Nanobody variants against a bacterial DUF1330 domain-containing protein

The target is a bacterial DUF1330 domain-containing protein: MIETLVGLHVVDAEVYAEYRRRMTPLLQSVGGGFRYDFEISQTLKAETPETINRLFIITFPNPKAREEFFKDSTYLEIKQALFERGVAATTIIAEYSRGSENQSEEEANSTRS

The starting nanobody (VHH) is: QVQLVESGGGSVQAGGSLRLSCAASGNTSRIAALGWFRQAPGKEREGVAALYLSRDSTYYADSVKGRFTVSLDNAKNTVYLQMNSLKPEDTALYYCAATKHNITFGGLGSWIMDYWGQGTQVTVSA

Residues are numbered sequentially along each chain, not by an antibody scheme. All structures and outcomes here are computed, judged from predicted interfaces rather than measured.

The starting design sits mainly through CDR3, where Asn102 and Thr104 pair backbone to backbone with the target strand at Thr90 and Ile92. His101 and Phe105 lie along that strand, and Trp111 reaches the target's helical Arg66 and Phe70. The binder's Arg55, Lys100 and Asp114 form salt bridges with target Glu47, Glu84 and Lys79, respectively. Each variant is compared with the parent, the best design so far.

Variant 1. S54G/H101L/F105P changes Ser54 in CDR2, which grazes the target's Thr48–Glu50 loop, His101, which rests on target Thr90 and Ile92, and Phe105, which covers target Ile92 through Glu95. It ranks far lower, and no reliable complex is predicted. Proline may distort the paired stretch of CDR3, but the three effects cannot be separated.

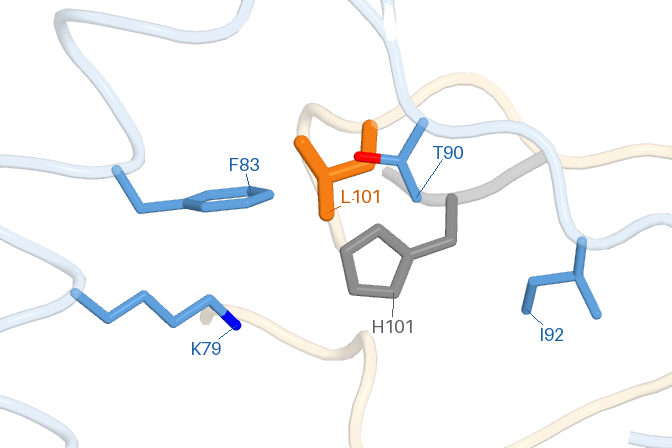
H101L near target Lys79, Phe83, Thr90 and Ile92, with the old side chain gray, the new one orange and target residues blue. Each close-up shows one of several predicted models, with close polar atoms joined by dashes; only those that persist from model to model count as bonds in the text.

Variant 2. N102D replaces an amide that hydrogen-bonds to the backbone of target Thr90 and lies against Thr91. It scores below the parent. Asp102 keeps the backbone pairing but loses the side-chain bond, and its negative charge probably sits poorly near target Glu50.

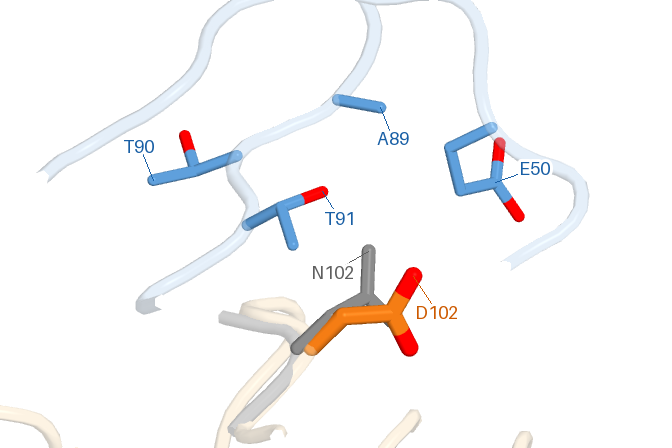
N102D with target Glu50, Ala89, Thr90 and Thr91.

Variant 3. T28I/T104A/F105P alters Thr28 in CDR1, which has no stable target contact, Thr104, which bonds to target Ile92 through both backbone and side chain, and Phe105 on the strand. Predicted binding is greatly reduced, with no dependable placement. The proline shared with variant 1 is a suspect.

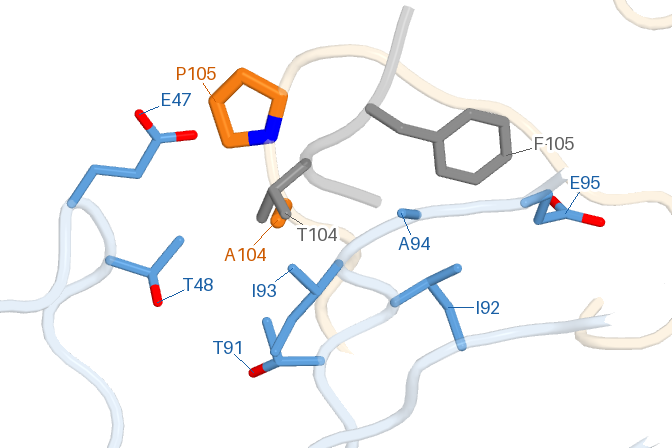
T104A and F105P beside target Glu47, Thr48 and Thr91 through Glu95.

Variant 4. H101Q/T104Q/W111F changes two strand contacts, His101 and Thr104, along with Trp111, which lies against target Thr4, Arg66 and Phe70 and hydrogen-bonds to Glu95. The variant ranks far worse and has no convincing pose. Phenylalanine lacks the indole's hydrogen-bond donor and glutamine may crowd position 104, though neither is tested alone.

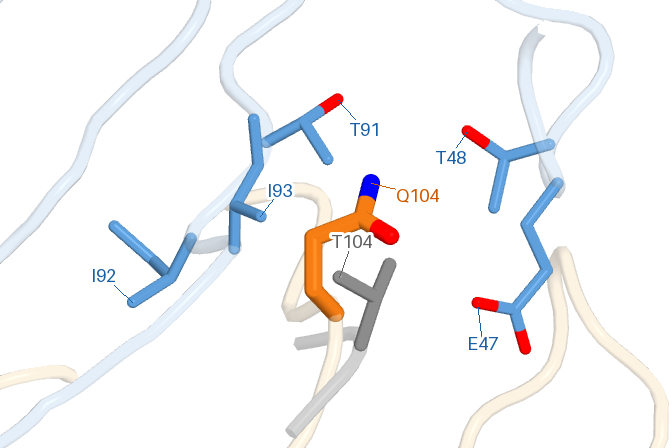
T104Q, laid onto the parent's pose, with target Glu47, Thr48, Thr91, Ile92 and Ile93.

Variant 5. F105P alone replaces the aromatic ring spanning target Ile92 through Glu95. It is predicted to be very harmful, again leaving no reliable complex, and so could account for variants 1 and 3. Proline gives up the ring's packing, lacks a backbone NH and restricts the chain beside the strand pairing, any of which may matter.

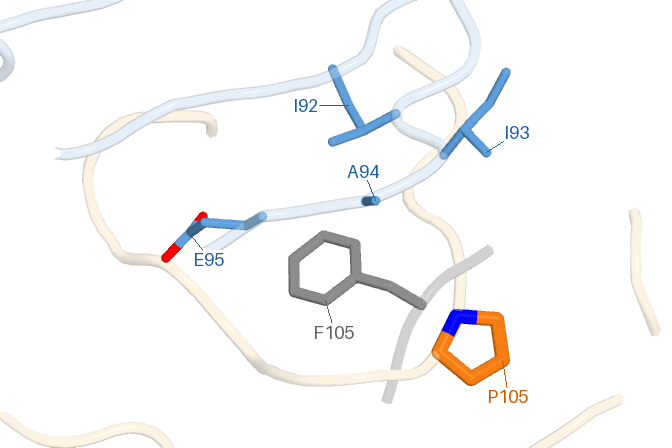
F105P, laid onto the parent's pose, with target Ile92, Ile93, Ala94 and Glu95.

Variant 6. N102Q/G107L/G109L lengthens the amide beside target Thr90 and Thr91 and gives side chains to two CDR3 glycines that make no lasting contact. It scores above the parent and is carried forward. Gln102 keeps the backbone pairing and reaches target Thr48, Pro49 and Glu50, while Leu107 covers target Ile92 and Ala94 and Leu109 meets Glu95. The pose shifts, bringing the binder's Ser54 onto target Pro49 and Thr104 onto Ile93. The added packing apparently outweighs losing the Lys100 salt bridge, the Thr104 side-chain bond and the contact of Phe105 with target Ile92.

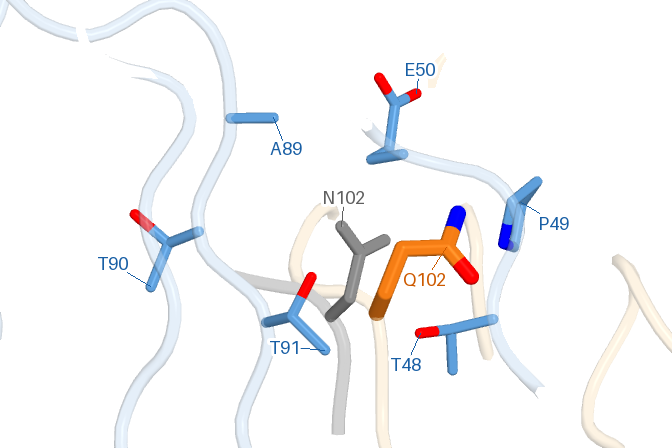
N102Q with target Thr48, Pro49, Glu50, Ala89, Thr90 and Thr91.

Variant 7. Q102L/L109Y/I112D changes Gln102, between the target's loop and strand, Leu109, on target Glu95, and Ile112, on target Ile92. It ranks far below the new parent, without a trustworthy pose. Aspartate against a hydrophobic residue and leucine beside a polar loop are both plausible costs.

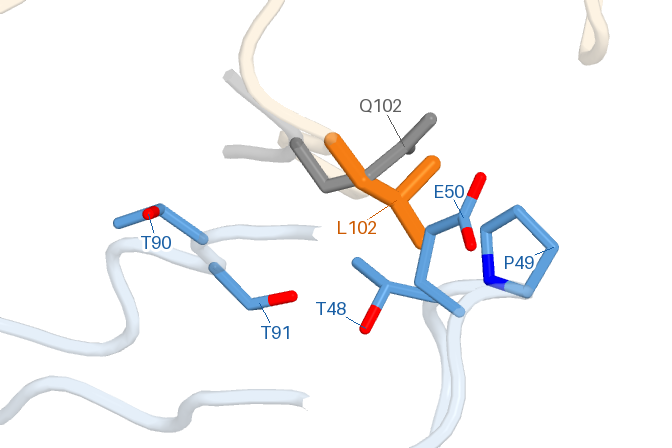
Q102L, laid onto the parent's pose, with target Thr48, Pro49, Glu50, Thr90 and Thr91.

Variant 8. L107G restores glycine in place of the leucine lying over target Ile92 and Ala94. Predicted binding is sharply reduced. Gly107 makes no stable contact, the pose shifts, and the binder's Ser54 and Gln102 leave target Pro49. The Lys100 salt bridge returns and Gln102 bonds to target Glu50, but these do not compensate. Leu107 therefore appears to be an important part of the gain in variant 6.

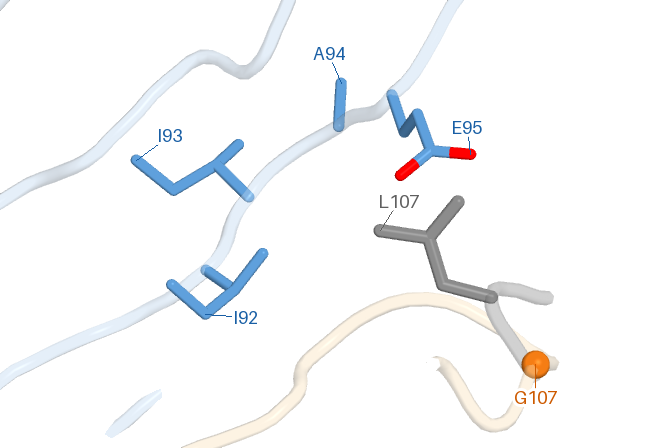
L107G with target Ile92, Ile93, Ala94 and Glu95.

Variant 9. S54R puts a long, charged side chain where serine rests on target Pro49. The variant scores far below the parent. In a shifted pose, Arg54 only brushes target Ala88, and the binder's Arg55 and Trp111 lose packing on target Glu47 and Glu95, respectively. Arginine seems too large for this spot, despite the acidic loop nearby.

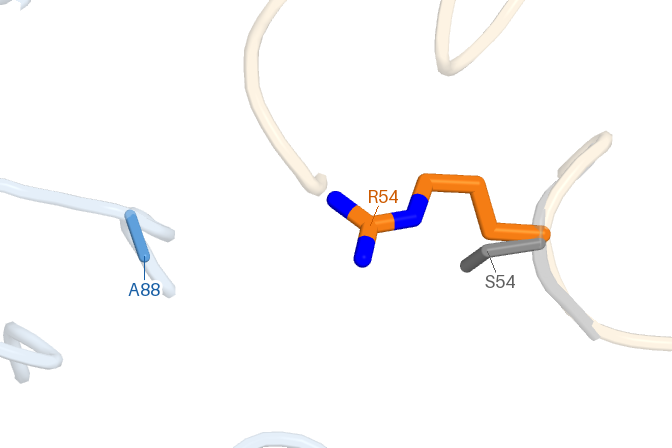
S54R near target Ala88, with the parent laid onto the new pose.

Variant 10. T104I enlarges the residue that pairs with target Ile92 and lies against Ile93, trading its hydroxyl for hydrocarbon. It ranks much lower. The binder moves, and Ile104 contacts target Thr48 while losing the backbone pairing. There is probably too little room beside the strand for the extra bulk.

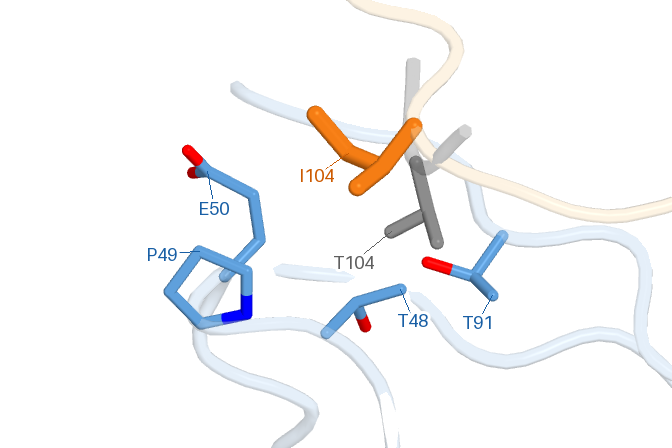
T104I with target Thr48, Pro49, Glu50 and Thr91, with the parent laid onto the new pose.

Variant 11. L107K/L109K/W111K puts lysines at three hydrophobic positions that together cover target Ile92, Ala94, Glu95, Thr4, Arg66 and Phe70. The combination is predicted to be very harmful, and no credible complex emerges. Any attraction to Glu95 probably cannot repay the lost nonpolar packing, and target Arg66 may repel Lys111.

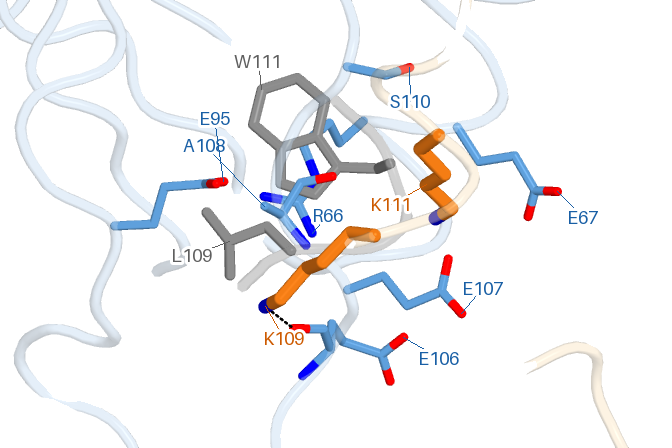
W111K and L109K with target Arg66, Glu67, Glu95, Glu106, Glu107, Ala108 and Ser110.

Variant 12. T104A trims the threonine at target Ile92 and Ile93 to a methyl group. Predicted binding is improved, and this becomes the parent. Ala104 keeps both the backbone pairing and the contact with Ile93, although the binder's Trp111 loses packing on target Glu95. No new contact explains the gain. The hydroxyl had already lost its bond in variant 6, and the contrast with isoleucine suggests that a small side chain fits best.

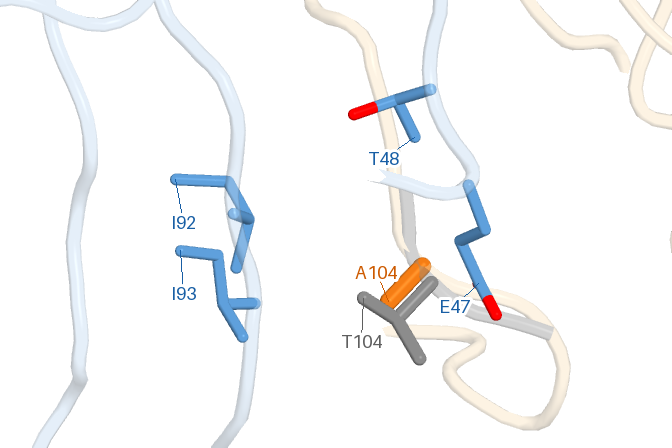
T104A with target Glu47, Thr48, Ile92 and Ile93.

Variant 13. H101R/L107Y/L109I changes His101, on target Thr90, Leu107, now spanning target Ile92 through Ala94, and Leu109, on target Glu95. It ranks worse. Arg101 adds contact with target Ile92 and Ile109 stays on Glu95, but Tyr107 lies over Ala94 and Glu95, away from both target isoleucines. That lost hydrophobic cover is a likely cost, though it is not isolated.

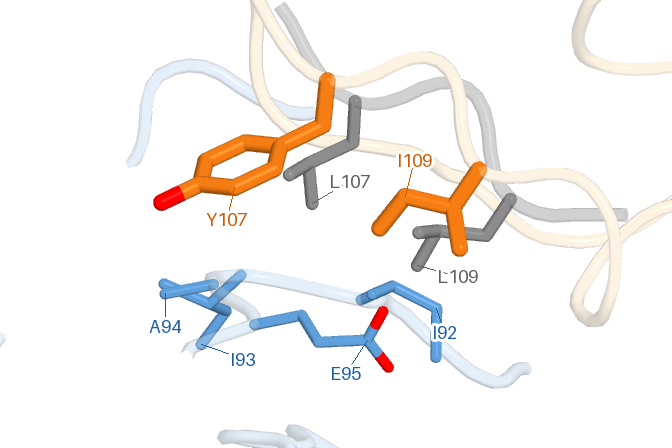
L107Y and L109I with target Ile92, Ile93, Ala94 and Glu95.

Variant 14. R55N/F105K/W111L replaces Arg55, salt-bridged to target Glu47, Phe105, whose backbone now bonds to that same glutamate, and Trp111, at target Thr4, Arg66, Phe70 and Glu95. The score falls far below the parent's. Lys105 keeps the backbone bond, but Asn55 only skims the target loop and Leu111 retains just Arg66. Losing the broad indole probably matters, and the other two mutations may contribute.

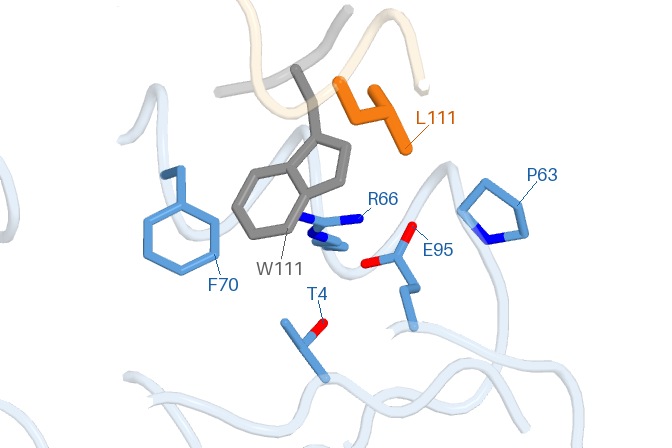
W111L with target Thr4, Pro63, Arg66, Phe70 and Glu95.

Variant 15. I112A shortens a side chain resting on target Ile92. Predicted binding is essentially unchanged, and the parent is retained. Ala112 hardly reaches Ile92, but the binder's His101, Ile103 and Trp111 gain contact with it, apparently compensating. Leu107 loses target Ala94, and Trp111 loses target Phe70.

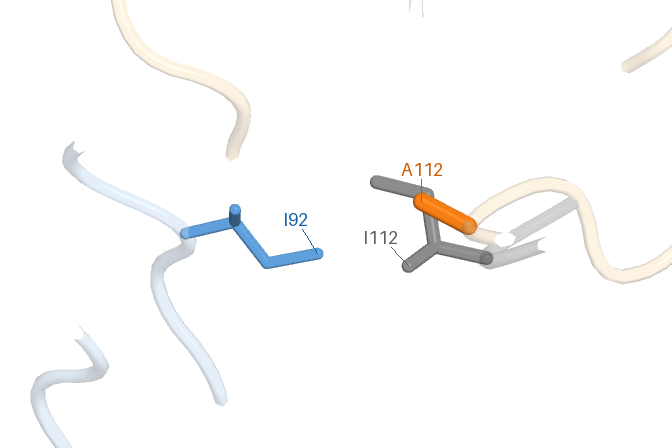
I112A with target Ile92.

Variant 16. I103L moves the branch point of a side chain that only grazes target Thr48 and Ile92. It ranks higher and is kept. Leu103 settles against Ile92, and the binder's Trp111 regains packing on target Glu95, while Arg55 loses its salt bridge to target Glu47. Leucine's shape probably fits the strand better, and that bridge appears dispensable here.

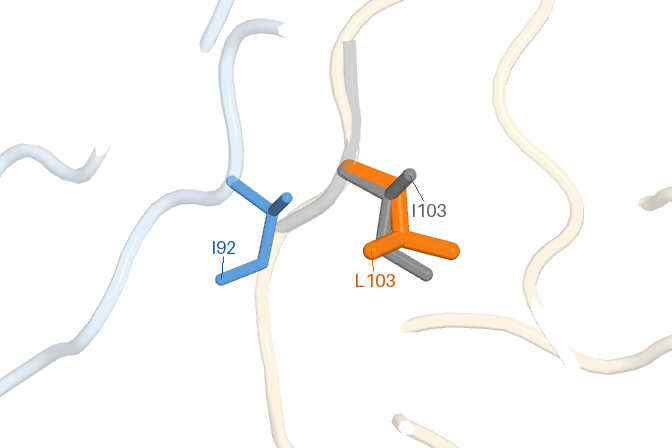
I103L with target Ile92.

The best design, variant 16, carries N102Q/I103L/T104A/G107L/G109L. It ranks far above the start and has a confidently predicted interface.

Its sequence is: QVQLVESGGGSVQAGGSLRLSCAASGNTSRIAALGWFRQAPGKEREGVAALYLSRDSTYYADSVKGRFTVSLDNAKNTVYLQMNSLKPEDTALYYCAATKHQLAFGLLLSWIMDYWGQGTQVTVSA

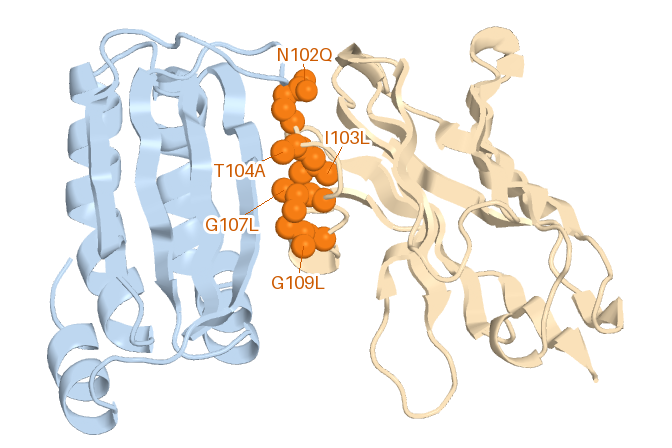
The final complex, with the target pale blue, the binder pale orange and side chains that differ from the start as orange spheres.

Against this target, the predictions favor a CDR3 that pairs with the Thr90–Ile92 strand and covers its hydrophobic surface. Binder positions 102 and 104 supply the backbone bonds, with glutamine at 102 reaching the target's Pro49–Glu50 loop and a small alanine at 104. Leucines at 103 and 107 cover target Ile92, with Leu107 extending to Ile93 and Ala94. Trp111 spans target Thr4, Arg66, Phe70 and Glu95, and Leu109 also meets Glu95, although neither is tested alone. Position 112 tolerates alanine, and the starting salt bridges appear to matter less than this packing.

The predictions disfavor arginine at binder position 54, aspartate at 102, isoleucine at 104, proline at 105 and glycine at 107. On the weaker evidence of combined mutations, they also argue against replacing Trp111 or putting charges on the hydrophobic face of CDR3.